# Fitting a nanobody to a helix and an acidic tail

How do you grip a surface that is oily in one place and crowded with negative charge in the next? This site on a SpoVG family protein from Eubacteriales has a helix mixing hydrophobic and acidic side chains, a neighbouring strand, and a tail rich in glutamate and aspartate. Covering the oily groups releases water, but burying a carboxylate without a partner is costly.

The target sequence: MATTVAARIDRLNNDDSKTKAYATLTINDAFAIHGVRLIQGKNGLFASMPSRTVTNEQGETEYVPFANPITKEASDAVRTCLVNAYNEAVEAQSEFNDMLNSDIEEVPDEEEPLTQSM

The starting nanobody: QVQLQESGGGLVQAGGSLRLSCAASGSISALRYRGWYRQAPGKQRELLASITINEVPYYADSVKDRFTISRDNAKNTVYLQINSLKPEDTAVYYCNSRRKISARRRRGYWGQGTQVTVSS

Modelled complex:
């Protein structure tokens, strides 16, 4: 039985950092995971789950996720829905900003009525 | 050819709410994007909110706490819920859609507008 996942973009990052967005995942329409980040890695975008830090025996910081997918299918579904939601949010922001861009010429509908002349 | 028709305006007291509608007809299959504007007398038209065909909204900062845009693609209708109305929200509200022609050109479609008047 497949796990359903959905994503909501809570905030887009419009700077040049590797964190592109902050998101909330909903699992099976029943649980929400907050604080998910969409990160630009060298091989594309990936999901970073909310985590705590621990210090190992060498004094190095390690990240322990509070929640994570544990099957390949779930991992793929999470990444796919998050990337899709991100692309849609970027498009919505871009279309909104396009409406404000003074360099864009709006051409009126070709519909008559007739006479506009002048 | 695309026709856009706004409705739902009227007179309302401050603190009230209205739901505006924008129905589209004609050659609407290319309309992926719709927005709401308003224009008060003597002022420039102000972009308030937009929504994509996939129902993803975006808002101007000035209204994002009080206004909600939504759409019903089966009815070819876009809505603007406007809450906690103030006298400064008095304006003609216009529905708009655009189709990309090229990188710097868009074909714009506008409705005739619906008046919203907020009394104090």
């Amino acid at each position: 039985m497949a796990t359903t996942v959905a994503a909501r973009i809570d905030r887009l990052n419009n700077d040049d950092s590797k964190t592109k967005a902050y998101a909330t995942l909903t699992i099976n329409d029943a649980f929400a995971i907050h604080g998910v980040r969409l990160i630009q890695g060298k091989n594309g975008l990936f999901a970073s789950m909310p985590s705590r830090t621990v210090t190992n025996e060498q004094g190095e910081t390690e990240y322990v996720p509070f929640a994570n997918p544990i099957t390949k299918e779930a991992s793929d579904a999470v990444r796919t829905c998050l990337v899709n939601a991100y692309n849609e949010a970027v498009e919505a922001q871009s279309e909104f900003n396009d409406m404000l861009n003074s360099d864009i010429e709006e051409v009126p509908d070709e519909e008559e009525p007739l006479t506009q002349s002048m | 050819q695309v026709q856009l028709q706004e409705s739902g305006g009227g007179l309302v007291q401050a603190g009230g709410s209205l739901r505006l509608s924008c129905a589209a007809s004609g050659s609407i299959s290319a309309l992926r994007y719709r927005g709401w504007y308003r224009q008060a007398p003597g002022k420039q038209r102000e972009l308030l909110a937009s929504i994509t065909i996939n129902e993803v909204p975006y808002y101007a900062d000035s209204v994002k706490d009080r206004f909600t845009i939504s759409r019903d693609n089966a009815k070819n209708t876009v809505y603007l819920q406007i809450n906690s109305l103030k006298p400064e929200d008095t304006a003609v509200y216009y529905c708009n859609s655009r189709r990309k022609i090229s990188a710097r050109r868009r074909r714009g479609y506008w409705g005739q507008g619906t008046q919203v008047t907020v009394s104090s």

Every structure and every effect on binding described here comes from computation rather than experiment. Residues are numbered sequentially along each chain, not by an antibody scheme. All swaps are in the binder, and each mutant is built on and compared with the template, the best design so far.

## CDR2 and CDR3 across the site

Is E55->G with Y58->F and R98->H an upgrade over the starting design?

Result: Yes, it's a predicted upgrade, and this mutant becomes the template. Without its hydroxyl, position 58 loses a hydrogen bond to target Q93, but the ring still lies against Q93 and F96 and adds A92. H98 gives up arginine's salt bridges to target D98 and E106, while position 55 has no lasting contact either way. A plain ring may suit this helix face, though no single swap can take the credit.

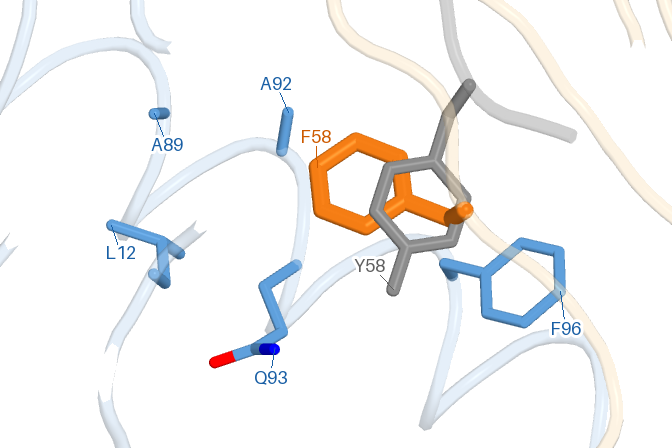
Y58->F beside target A92, Q93 and F96, with the old side chain gray, the new one orange and target residues blue. Throughout, dashed lines are the polar contacts of just the one model drawn; the description keeps to bonds found in a majority of the models.

Would Y59->F change how the nanobody binds?

Result: No, predicted binding is essentially the same, so Y59 stays. Either ring only grazes target F96, and the hydroxyl appears to have no job at the interface.

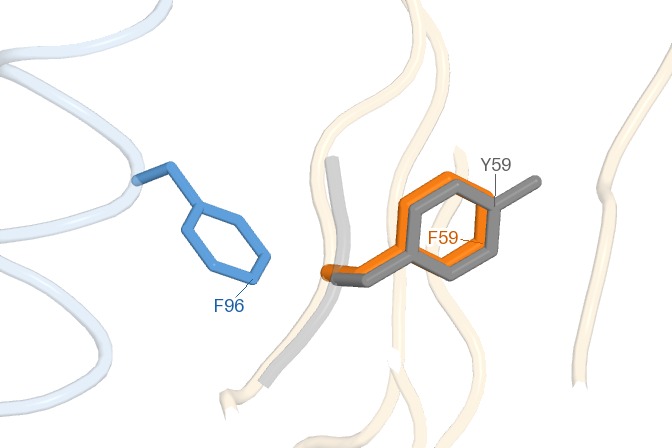
Y59->F near target F96.

What's the verdict on R104->N with R107->H?

Result: Neutral, with modelled binding unchanged and neither swap kept. Position 104 holds target E105 backbone to backbone, which asparagine does too. H107 keeps the hydrogen bond to the backbone of target P108 and adds contacts along V107 to D109, without evident benefit.

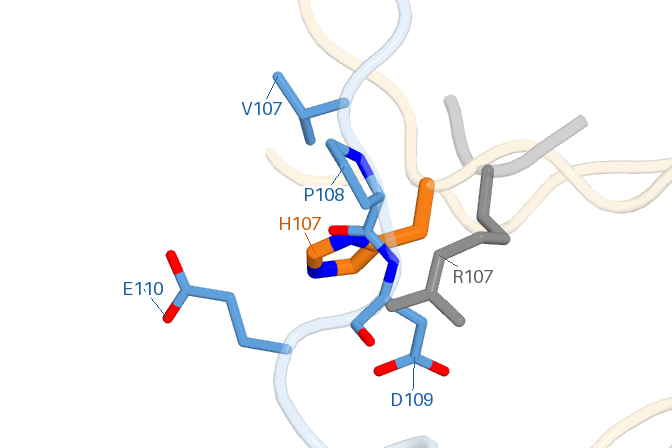
R107->H alongside target V107, P108, D109 and E110.

## The helix face and the loops around it

Is F58->W an upgrade over the template?

Result: No, it's a computed downgrade, and F58 stays. Tryptophan still meets target F96 but trades A92 and Q93 for L100. Elsewhere, binder L47 loses target M99, and binder R106 loses its salt bridge to target E95. The larger ring may not fit where phenylalanine sits.

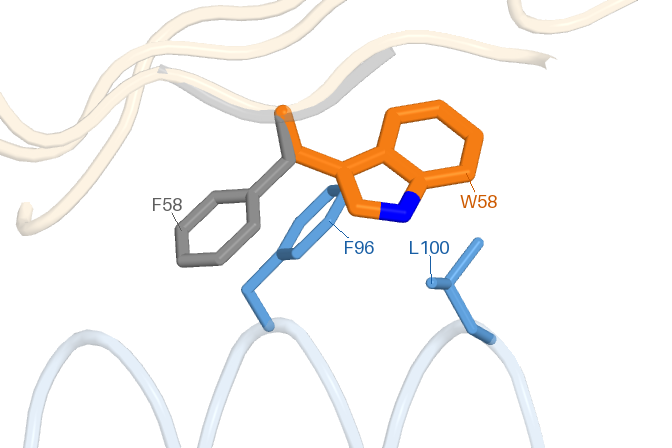
F58->W near target F96 and L100, with the old binder laid onto the new pose.

Would I28->T, F58->L and G108->E together make any difference to binding?

Result: Yes, binding is predicted to be far weaker, and all three are dropped. Position 28 in CDR1 makes no lasting contact, and L58 touches the same helix residues as F58. In CDR3, glycine only brushes the tail, whereas E108 puts a negative charge against target E106, and binder W110 loses its hydrogen bond to that residue. Repulsion is a likely contributor, though losing the aromatic ring may also matter.

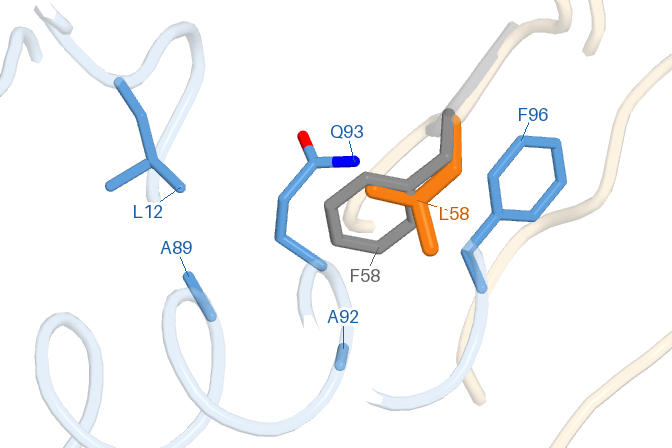
F58->L beside target A92, Q93 and F96.

What's the verdict on F58->I with R106->I?

Result: Unfavourable, with weaker predicted binding, so the template stands. I58 keeps the ring's partners. I106 reaches target M99 but loses the salt bridge to E95 and a backbone hydrogen bond to V107. The pose shifts, and binder R104, R107 and W110 lose hydrogen bonds to the tail. R106 may help hold CDR3 in register, but this pair doesn't isolate it.

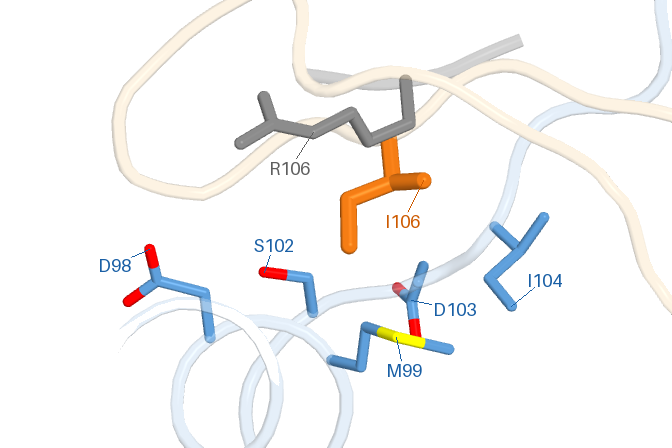
R106->I near target D98, M99 and I104, with the old binder laid onto the new pose.

## CDR3 along the acidic tail

Is R107->V an upgrade for binding?

Result: No, it's a sideways move in the model, and R107 stays. Valine still rests against target D109. The hydrogen bond to the backbone of target P108 goes, while binder R99 gains a salt bridge to target D109, perhaps in compensation.

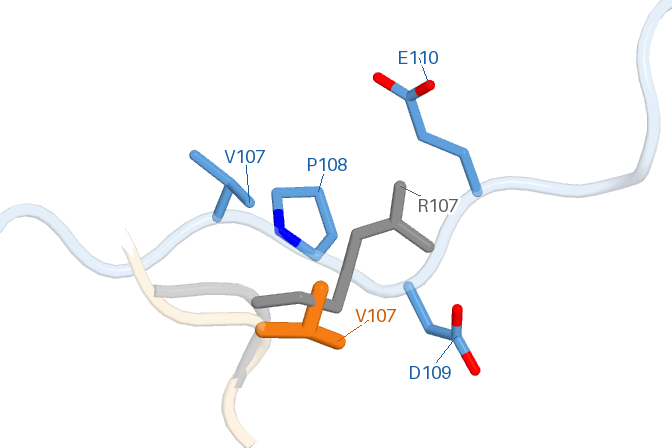
R107->V alongside target P108, D109 and E110.

Would G108->Q leave the nanobody binding any differently?

Result: Yes, it is predicted to bind more strongly, and Q108 joins the template. Glutamine lies against target E106, which glycine hardly reaches. Binder R32, R104 and R106 gain salt bridges to target E91, D103 and D98 respectively, although binder W110 sits less snugly on target E106. Glutamine has glutamate's reach without its charge, which plausibly suits this acidic neighbour.

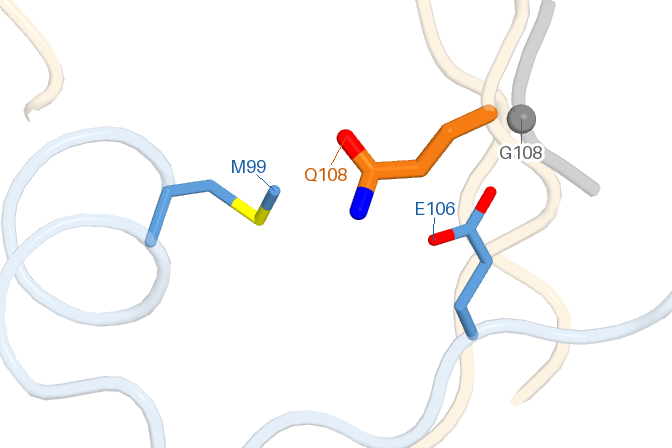
G108->Q near target M99 and E106.

What's the verdict on I101->V?

Result: Neutral, as computed binding is unchanged, and I101 stays. Valine settles against target V107, which isoleucine only skims, but the closer contact brings no apparent gain.

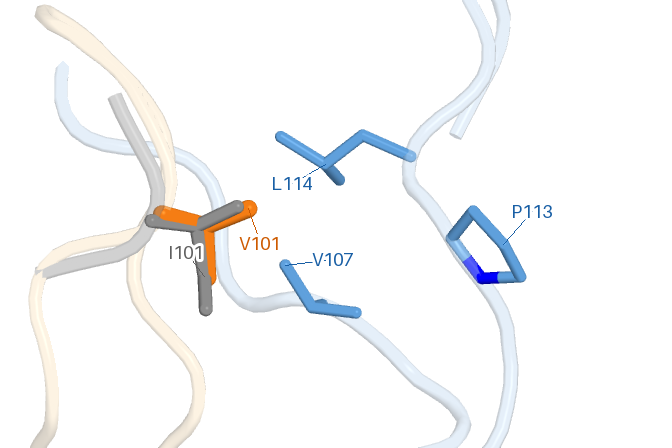
I101->V near target V107, P113 and L114.

## CDR1 and CDR2 by the strand and helix

Is T52->I with V56->T an upgrade over the template?

Result: Yes, it's a predicted upgrade, and both CDR2 swaps are carried forward. Where T52 only grazes target A92, I52 nestles against both E88 and A92. T56 turns valine's glancing contact with target I9 into a close one, with a hydrogen bond to its backbone. More nonpolar surface suits the helix and a hydroxyl suits an exposed strand backbone, so either or both may help.

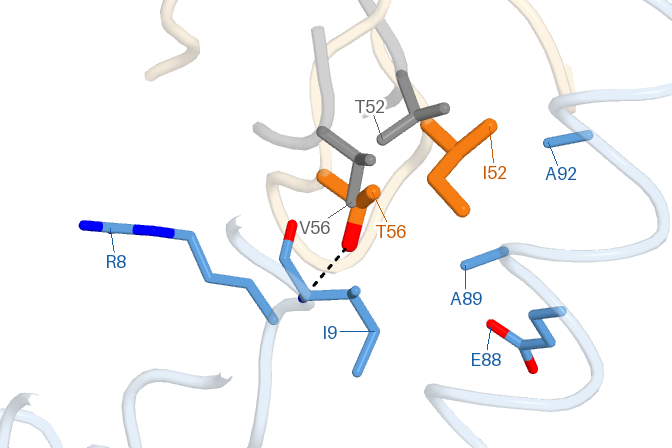
V56->T and T52->I among target R8, I9, E88, A89 and A92.

Would L31->I with R32->K alter binding?

Result: No, expected binding is much the same, and neither is kept. In CDR1, position 31 has no lasting target contact, and lysine preserves arginine's salt bridge to target E91. Binder H98 and R107 lose contacts with target E95 and E110 at no evident cost.

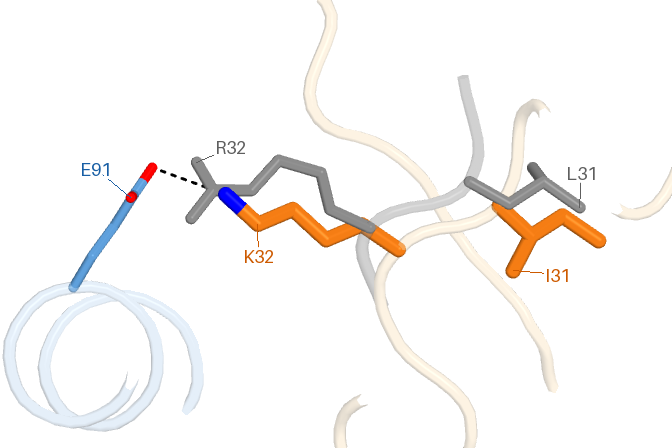
R32->K and L31->I with target E91.

What's the verdict on R32->K alone?

Result: Neutral, with predicted binding unchanged, so R32 stays. Both side chains pair with target E91, suggesting that the charge matters more than the group carrying it.

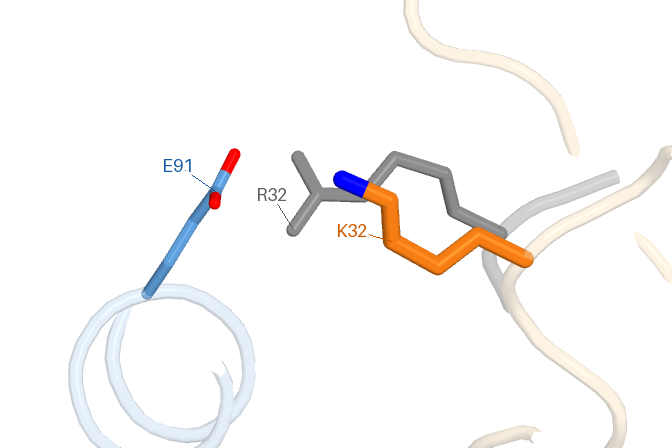
R32->K beside target E91.

Is R32->G with N54->T an upgrade?

Result: No, it's a modelled downgrade, and both are dropped. Glycine loses the salt bridge to target E91. T54 loses asparagine's hydrogen bond to target E88 and only brushes R8. Binder Y33 also moves from target A92 and E95 to M99. Either lost polar link could explain the decline.

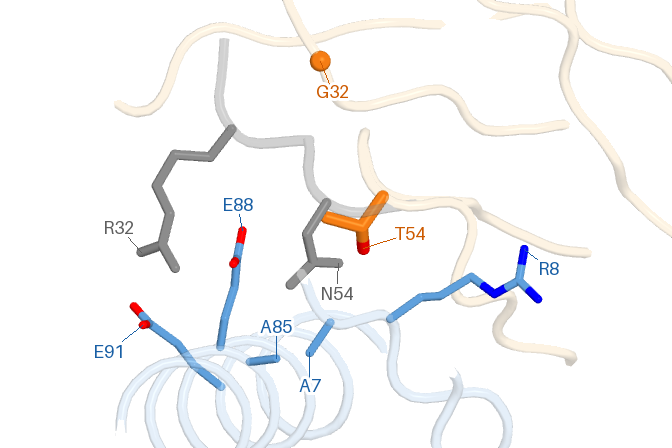
N54->T and R32->G near target R8, E88 and E91.

Would T56->N with Q108->N change the grip on the target?

Result: Yes, it is predicted to be far weaker, so the template stands. N56 loses threonine's hydrogen bond to the backbone of target I9 and makes only glancing contacts. In CDR3, the shorter N108 still touches target E106. Binder R32 switches from target E91 to E88, and binder Y33 leaves target A92 and E95. The contacts point toward position 56, but the swaps aren't tested separately.

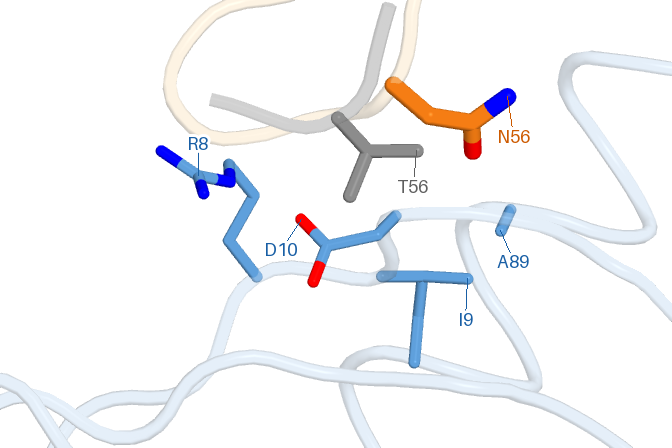
T56->N near target R8, I9, D10 and A89.

## The outer side of CDR1

What's the verdict on I28->T alone?

Result: Neutral, with no real change in computed binding, and I28 stays. Neither side chain holds on to the target. This suggests that the large loss in the earlier triple mutant comes from F58->L, G108->E or both.

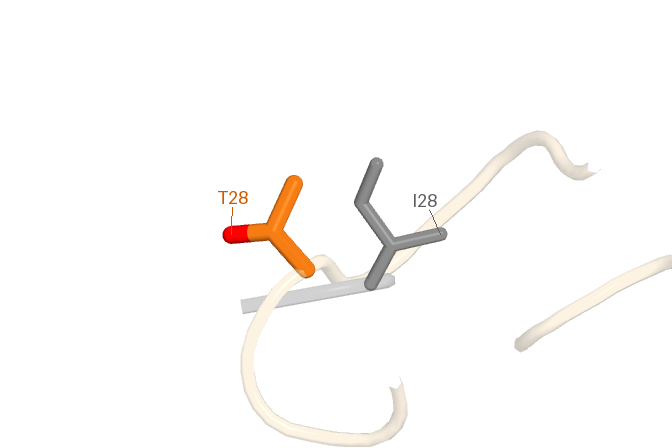
I28->T, with no target residue close enough to draw.

Is L31->I alone an upgrade?

Result: No, it's a predicted sideways move, and L31 stays. Neither isomer makes lasting contact, so the target probably senses little of the change.

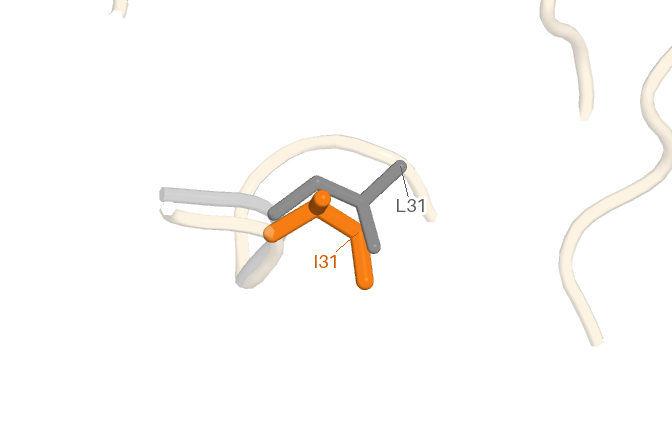
L31->I, with no target residue near enough to show.

## The whole interface

The best design carries T52->I, E55->G, V56->T, Y58->F, R98->H and G108->Q. Its predicted binding is far better than the starting design's, and its interface is modelled with confidence.

Its sequence: QVQLQESGGGLVQAGGSLRLSCAASGSISALRYRGWYRQAPGKQRELLASIIINGTPFYADSVKDRFTISRDNAKNTVYLQINSLKPEDTAVYYCNSHRKISARRRRQYWGQGTQVTVSS

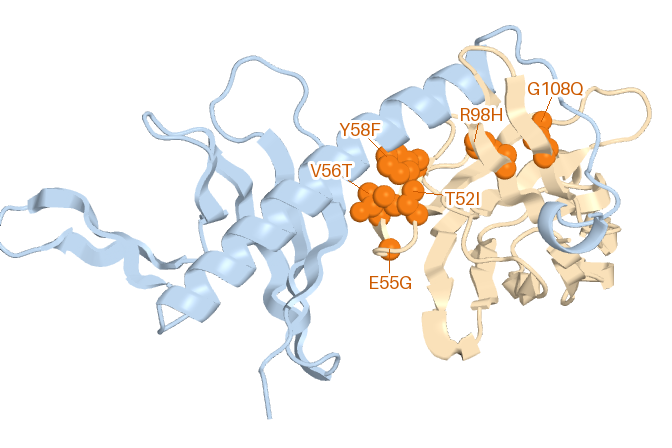
The final complex, with the target pale blue, the binder pale orange and side chains that differ from the start as orange spheres.

So what does this target want? On the helix, the predictions favour hydrophobic cover: binder F58 against target A89, A92, Q93 and F96, binder L47 against target F96, M99 and L100, and binder I52 against target E88 and A92. Around that patch they favour matched polar groups: threonine at 56 for the backbone of target I9, asparagine at 54 for target E88, and arginine or lysine at 32 for target E91. Several of these preferences rest on combined swaps, and L47 on contacts alone.

Along the tail, the favoured design pairs CDR3 with the target's backbone, uses binder R106 to bridge target E95 and D98, and sets a neutral glutamine at 108 against target E106. Binder positions 28, 31, 59, 101, 104 and 107 tolerate the swaps tried.

The predictions argue against tryptophan at 58. Less directly, they also disfavour aliphatic residues there, a negative charge at 108, removing the positive charge at 32 or 106, and giving up the hydrogen bonds at 54 and 56.